User: The target is a bacterial thioesterase domain-containing protein.

Target sequence: MDTVSAAGLDDEGTALFHRTMPFTERLGIEVLRHSRELVVARLAHDASLCTLGGALHGGVLMSLADSAAAVCAFLNLPEGAQGTTTIESKTNFLRPVRGGHATASARPLHAGGRVIVVETEVRDDEGHLVAKVSQSQAVLRA

Starting minibinder sequence: SNPTPEELKKMSLEELQEVAKQLAQRYIKDEGDRAEGLELADEIDSMDLLRFAILYIIRAKAEGYPVGGILFMLIQTFAAQAAARRAQ

Modelled complex:
Amino acid sequence: MDTVSAAGLDDEGTALFHRTMPFTERLGIEVLRHSRELVVARLAHDASLCTLGGALHGGVLMSLADSAAAVCAFLNLPEGAQGTTTIESKTNFLRPVRGGHATASARPLHAGGRVIVVETEVRDDEGHLVAKVSQSQAVLRA
Amino acid sequence: SNPTPEELKKMSLEELQEVAKQLAQRYIKDEGDRAEGLELADEIDSMDLLRFAILYIIRAKAEGYPVGGILFMLIQTFAAQAAARRAQ
């Protein structure tokens, strides 16, 4: 059973993100849960993270999704693998985020011995799809 | 038996590195990765990061995860961070 704080945060998952990927701490990314089947992480809209017109910068959304997918792949490593590296990431930006949070939900689409494919949906607080990301990651062996 | 969070708080840096190496011996299956993991565990210079990694692996194993790859990546990541801090 995952440890969940009074605010509904996954403290262990948040620590995993921040300690393995310090950039996620700079972005204020919080984890809501993490498992082999689903990783949910979010960040708050903030003026320092915006582009022209006050929407969250596309690079910020890409970073949120990349981080969630990295942990999703990490939890799906086959026995004997030493890690993953991203081969390709494609983002379709569908809707701006001008307030509240952007929340990424990463799921394994394929978890093979050589390639892991993670699909991530980013949604706003109203549930609208903001971005869709597909990432292919190579499984590393010595 | 696995150490408790309270026991880990009392350990020295060297004791924490030794616990991490014991986990690496136990869970990292590939001989080369295991040898590298043992060497890199001694490079991690943060007691906080070692305690986190140890507790994370204990919990992940209890939940049925295959932990060898997870442990190796945590050791590599935290050793790399230690090396980067020394270079600055």
């Amino acid at each position: 059973m995952d440890t969940v704080s009074a605010a509904g945060l996954d403290d262990e998952g948040t620590a995993l993100f921040h300690r393995t990927m310090p950039f996620t701490e700079r972005l204020g990314i919080e984890v809501l849960r993490h498992s082999r089947e689903l990783v949910v992480a979010r960040l708050a809209h903030d003026a320092s993270l915006c582009t022209l017109g006050g929407a969250l910068h596309g690079g910020v959304l890409m970073s949120l999704a990349d981080s969630a997918a990295a942990v999703c792949a990490f939890l799906n490593l086959p026995e004997g693998a030493q890690g993953t590296t991203t081969i390709e990431s494609k983002t379709n930006f569908l809707r701006p985020v001008r307030g509240g949070h952007a929340t990424a939900s990463a799921r394994p689409l394929h978890a093979g011995g050589r390639v892991i494919v993670v699909e991530t949906e980013v949604r706003d607080d109203e549930g609208h799809l903001v971005a869709k990301v597909s990432q292919s990651q190579a499984v590393l062996r010595a | 038996s696995n150490p408790t969070p309270e026991e880990l708080k009392k350990m020295s840096l060297e004791e924490l590195q030794e616990v991490a190496k014991q986990l690496a011996q136990r869970y990292i299956k590939d001989e080369g990765d295991r040898a590298e993991g043992l060497e890199l565990a001694d490079e991690i210079d943060s007691m906080d990061l070692l305690r986190f990694a140890i507790l994370y692996i204990i919990r992940a194993k209890a939940e049925g995860y295959p932990v060898g790859g997870i442990l190796f990546m945590l050791i590599q990541t935290f050793a790399a961070q230690a090396a980067a801090r020394r270079a600055q």

Model: All structures and binding outcomes here are computed predictions, not laboratory measurements.

User: The first trial edits the binder from F to V at position 52. F52 rests against the target's A15, L16 and R19. True or false: this weakens predicted binding.

Model: True, predicted binding becomes far weaker. No reliable bound arrangement emerges, so there are no new contacts to read. Valine is probably too short to cover the stretch of target helix that the ring spans.

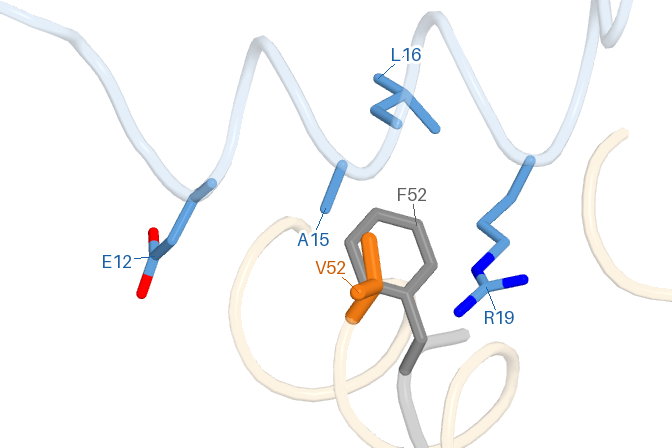
F to V at position 52, with the old side chain gray, the new one orange, and target E12, A15, L16 and R19 blue. These views use one predicted model apiece and draw its polar contacts as dashes; the text follows the consensus of the predictions, so the two can differ.

User: Can a variant with F to D at position 52, replacing that same ring, out-bind the incumbent, our best design so far?

Model: No, it is predicted to fall far short, with no dependable placement on the target. Aspartate could in principle pair with target R19, but a charge seems a poor substitute for broad nonpolar packing.

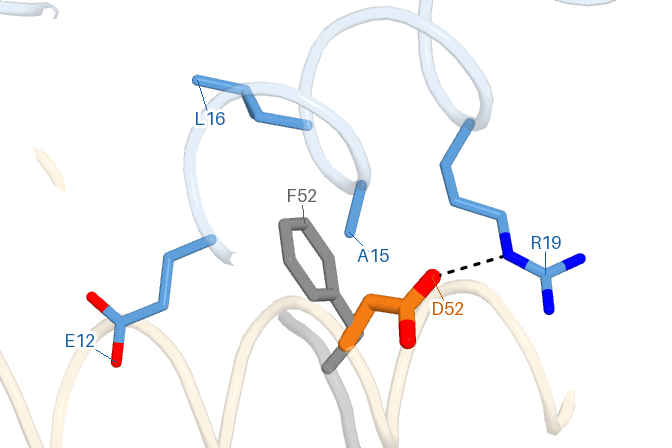
F to D at position 52, beside target E12, A15, L16 and R19.

User: Next come D to N at position 48 and R to Y at position 59. The old residues form salt bridges with target R19 and E12, respectively. I need a binder at least as good as the incumbent. Does this clear that bar?

Model: No, its predicted binding is far poorer, and its placement is uncertain. Each edit removes a charge that complements the target, a plausible cause, though this trial cannot divide the blame.

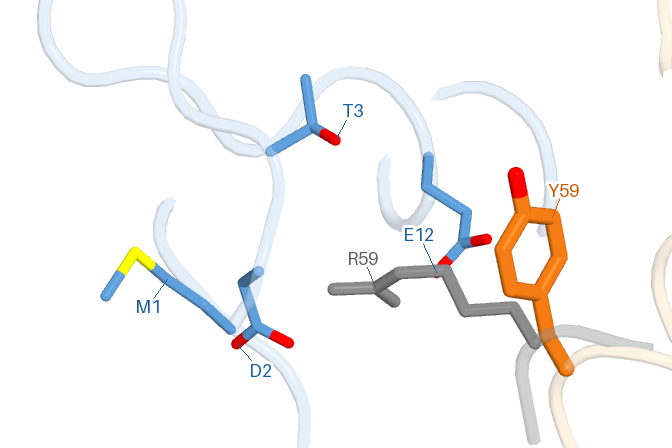
R to Y at position 59, overlaid on the incumbent's pose near target M1, D2, T3 and E12.

User: Take F to Y at position 52 with Y to I at position 56. F52 covers target A15, L16 and R19; Y56 touches target E12, L16 and H34, hydrogen bonding to the histidine. True or false: the pair weakens binding.

Model: True, by a large predicted margin, and no convincing complex forms. Burying an added hydroxyl at 52 may be costly, as may losing the ring and hydroxyl at 56.

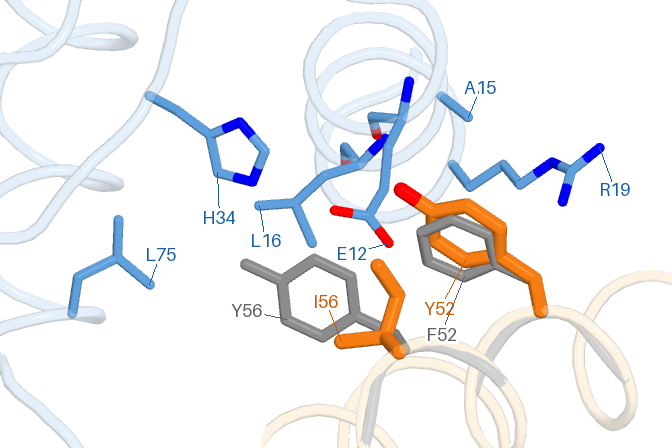
F to Y at position 52 and Y to I at position 56, overlaid on the incumbent's pose near target L16, R19 and H34.

User: Binder F78 lies against target R19 and T20. Can F to I at position 78 beat the incumbent?

Model: No, it is predicted to bind less well. I78 keeps no consistent contact, probably because it lacks the ring's reach. Elsewhere, binder Q81 gains target P22, while binder D33 picks up target Q82 and binder M73 loses it.

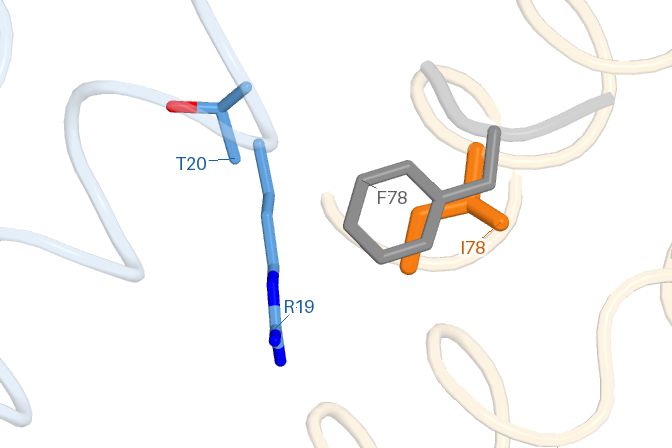
F to I at position 78, beside target R19 and T20.

User: Now F to W at position 52 and Y to N at position 56, replacing the rings that share target L16. Does this at least match the incumbent?

Model: No, modelled binding falls far below it, without a trustworthy pose. Tryptophan may crowd the target helix, and asparagine may not reach target H34, but neither edit is tested alone.

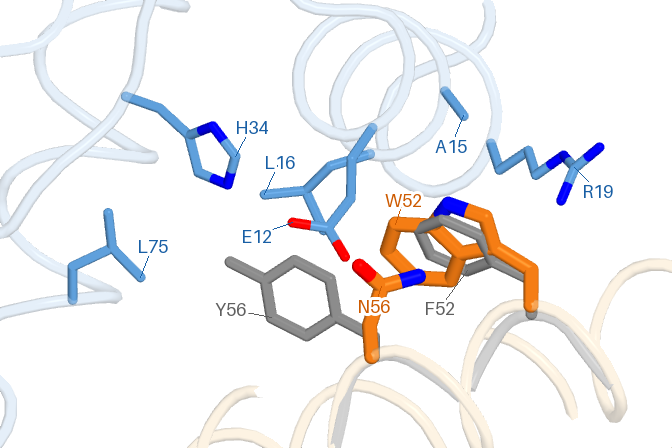
F to W at position 52 and Y to N at position 56, overlaid on the incumbent's pose near target L16, R19 and H34.

User: Consider Y to I at position 56 with E to L at position 63. Y56 hydrogen bonds to target H34, and E63 to the backbone of target M1. True or false: binding weakens.

Model: True, it is expected to weaken greatly, and the binder finds no clear seat. Neither new side chain can hydrogen bond. Loss of Y56 is a recurring suspect, though always accompanied by another edit.

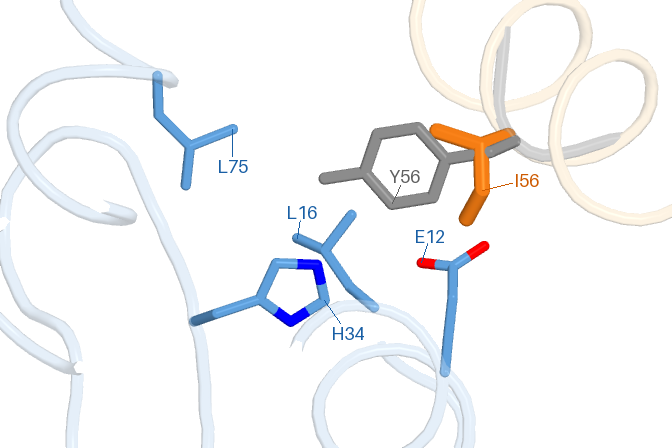
Y to I at position 56, overlaid on the incumbent's pose near target E12, L16, H34 and L75.

User: The binder's L74 presses against the target's F74. Can L to Y at position 74 out-bind the incumbent?

Model: No, it falls far short in the prediction, which yields no reliable complex. A larger, hydroxyl-tipped ring probably fits badly in the nonpolar space leucine occupies.

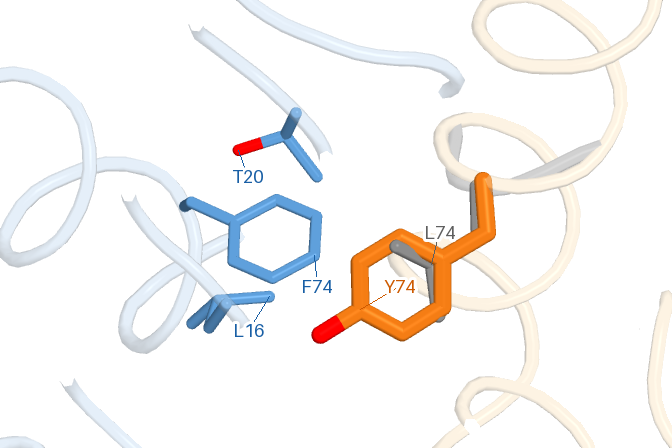
L to Y at position 74, overlaid on the incumbent's pose near target L16, T20 and F74.

User: Binder I70 also touches target F74. Does I to M at position 70 meet the incumbent's standard?

Model: Yes, and its predicted binding far surpasses it, making this the new incumbent. M70 reaches target L75 as well as F74. Binder Y56 gains target F74, D30 gains target A142, and D33 takes over from M73 against target Q82. A flexible, unbranched chain likely settles into this hydrophobic patch better than branched isoleucine.

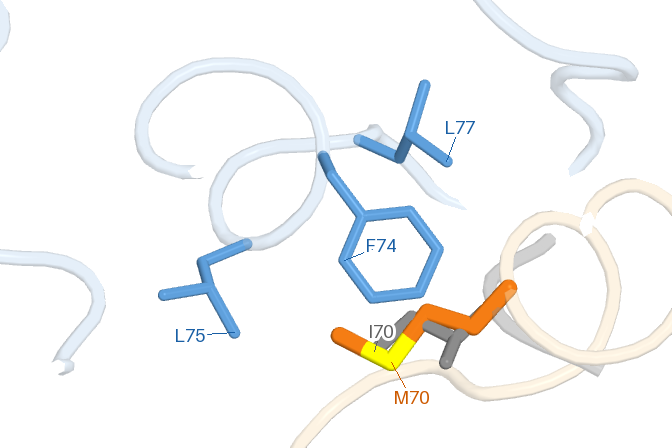
I to M at position 70, beside target F74, L75 and L77.

User: With M70 carried forward, try L to E at position 74, replacing the leucine against target F74. True or false: this makes a weaker binder.

Model: True, a far weaker one in the prediction, with no credible docking. Burying a charge beside that ring is probably costly. Together with the tyrosine result, this suggests a need for a modest, nonpolar side chain.

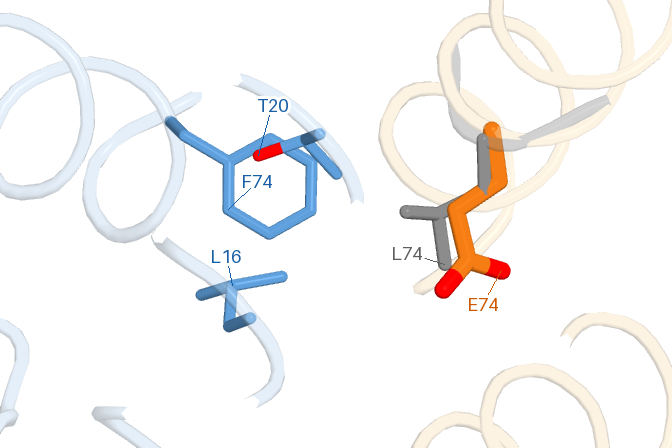
L to E at position 74, overlaid on the incumbent's pose near target L16, T20 and F74.

User: P66, in a binder loop, touches target E79. Can P to V at position 66 outdo the incumbent?

Model: Yes, predicted binding improves, and the edit is kept. V66 still touches target E79, and the backbone of binder G64 gains a hydrogen bond to target R36. Removing proline's constraint may let the loop adjust.

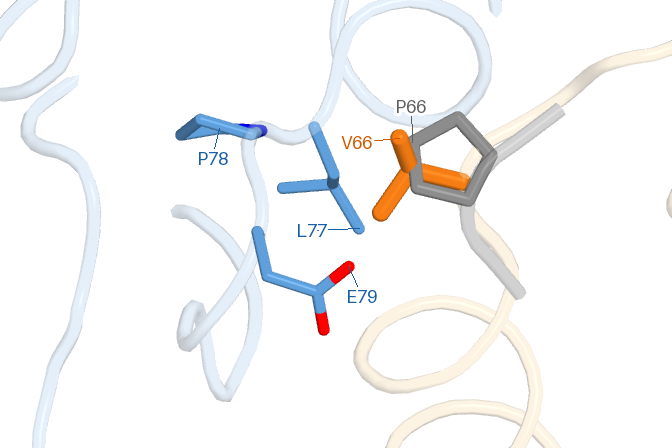
P to V at position 66, beside target L77, P78 and E79.

User: Next are R to H at position 59 and V to H at position 66. R59 forms a salt bridge with target E12, and V66 meets target E79. Is this at least as good as the incumbent?

Model: No, computed binding is weaker. H59 hydrogen bonds to target E12, and H66 touches target P78 and E79. Losing the salt bridge may outweigh the added packing, although the edits are not separated.

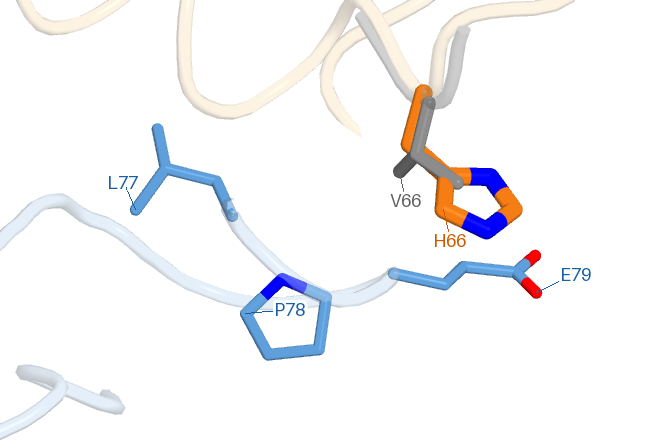
V to H at position 66, beside target L77, P78 and E79.

User: Binder Y27 only grazes target E79. True or false: Y to N at position 27 weakens binding.

Model: False; predicted binding barely shifts, and the incumbent stays. N27 has no lasting target contact, suggesting that the tyrosine contributes little at the interface.

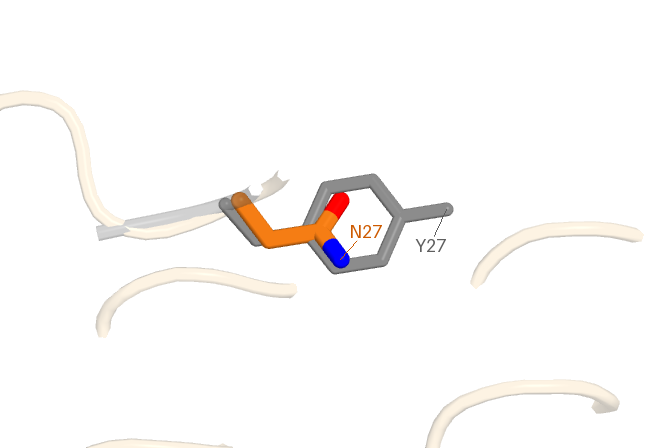
Y to N at position 27, with no target residue near enough to draw.

User: Binder M73 sits against target F74 and G83. Can M to Q at position 73 out-bind the incumbent?

Model: No, the prediction is a tie, so M73 remains. Q73 keeps target F74 but loses G83. Glutamine's similar length may preserve the packing that matters.

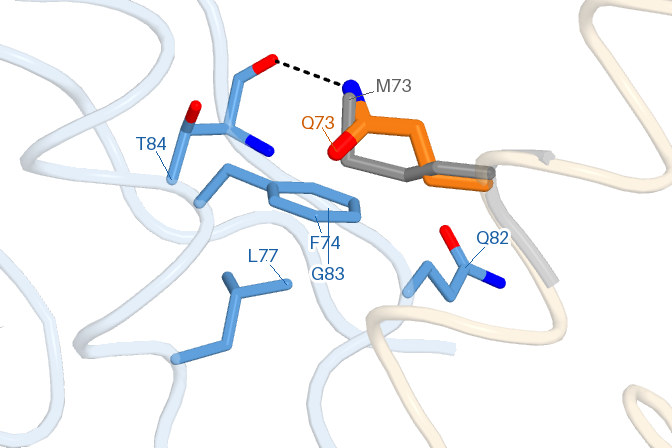
M to Q at position 73, beside target F74, L77, Q82 and G83.

User: Back to binder Y27 and its faint brush with target E79: does Y to H at position 27 clear the incumbent's bar?

Model: Yes, it matches the incumbent's predicted binding, without replacing it. H27 skims target E79 just as lightly, consistent with a tolerant position at the rim.

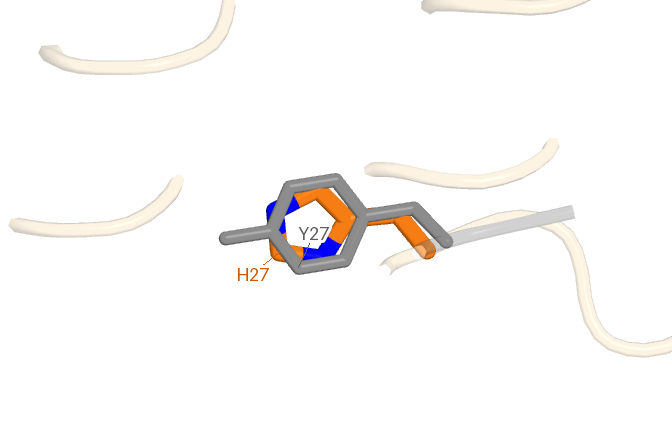
Y to H at position 27, with no target residue within drawing range.

User: Now R to Y at position 59 comes alone, replacing the salt bridge partner of target E12. True or false: binding weakens.

Model: True, predicted binding drops sharply, leaving no well-defined complex. Tyrosine cannot supply the positive charge, and histidine is usually neutral too, so charge pairing plausibly explains the preference for arginine.

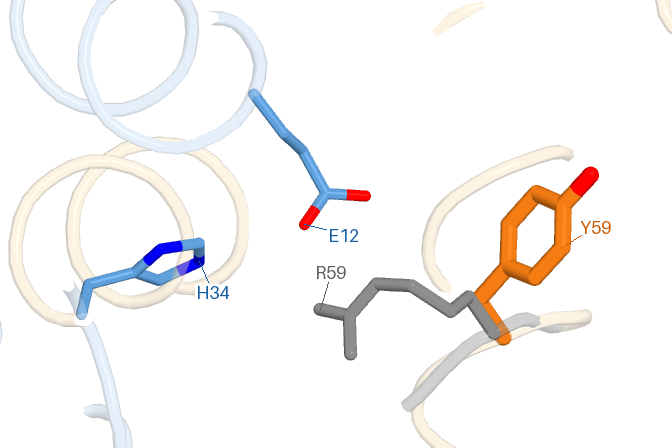
R to Y at position 59, overlaid on the incumbent's pose near target E12 and H34.

User: Binder M70 nestles against target F74 and L75. Can M to F at position 70 beat the incumbent?

Model: No, its modelled binding falls short. F70 keeps those neighbors and adds target L16, but binder Y56 and L74 lose target F74, and binder M73 loses target G83. The rigid ring may prop the surrounding side chains away from the surface.

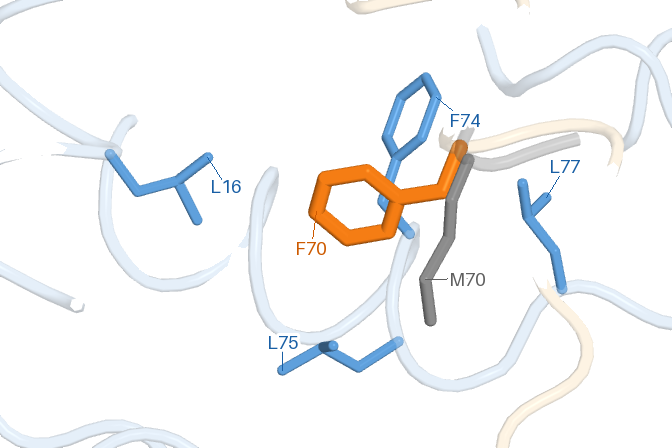
M to F at position 70, beside target L16, F74, L75 and L77.

User: Take D to T at position 33 with L to Q at position 49. D33 touches and hydrogen bonds to target Q82; L49 leans on target R19. Does this at least equal the incumbent?

Model: Yes, it is predicted to bind better, and both edits carry forward. T33 keeps the same interactions with target Q82, while Q49 has no persistent target contact. These contacts do not explain the gain, and neither edit can take sole credit.

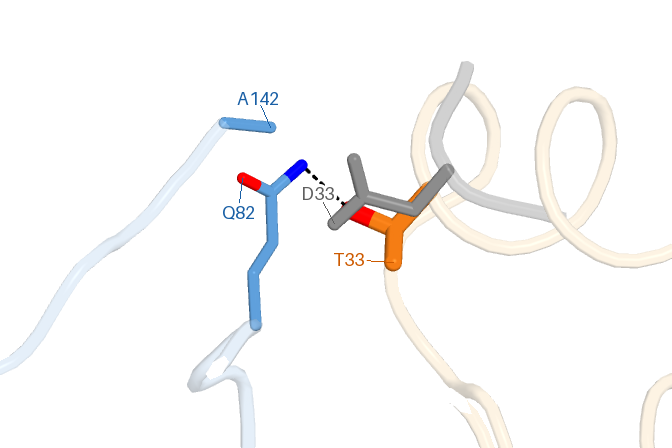
D to T at position 33, beside target Q82 and A142.

User: Binder V66 rests on target E79. True or false: V to A at position 66 weakens binding.

Model: False; computed binding hardly moves, and V66 stays. A66 still meets target E79, though binder K29 loses it. Binder D30 gains target A142, and binder G69 forms a backbone-to-backbone hydrogen bond with target A81. Alanine's adequacy suggests that loop freedom matters more here than valine's bulk.

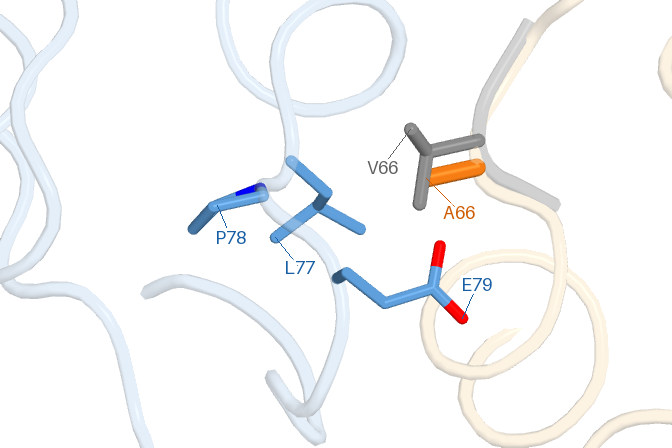
V to A at position 66, beside target L77, P78 and E79.

User: Which design is best overall?

Model: The one combining I to M at position 70, P to V at position 66, D to T at position 33 and L to Q at position 49. It has a confidently modelled interface and is predicted to bind far better than the start.

Its sequence: SNPTPEELKKMSLEELQEVAKQLAQRYIKDEGTRAEGLELADEIDSMDQLRFAILYIIRAKAEGYVVGGMLFMLIQTFAAQAAARRAQ

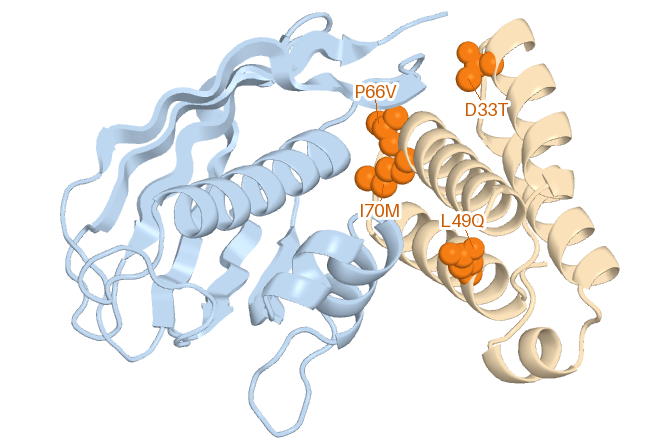
The whole final complex, with the target pale blue, the binder pale orange, and side chains that differ from the start as orange spheres.

User: What does this target want from a binder?

Model: The predictions favor well-fitted hydrophobic packing flanked by charge pairs. Against target F74 and L75, they prefer flexible methionine at binder position 70 to isoleucine or phenylalanine, with leucine nearby at 74. They favor phenylalanine at 52 and 78, along the target helix spanning A15 to T20, and arginine at 59 opposite target E12.

Binder Y56, bonded to target H34, and D48, paired with target R19, look worth keeping, though their evidence comes only from combined edits. Likewise, binder T33 and Q49 are supported only as a pair. The loop at 66 does well with valine or alanine in place of proline, while 27 tolerates asparagine or histidine and 73 accepts glutamine.

The predictions argue against shrinking the side chains at 52 or 78, removing the charge at 59, or putting a charged or bulky polar residue at 74.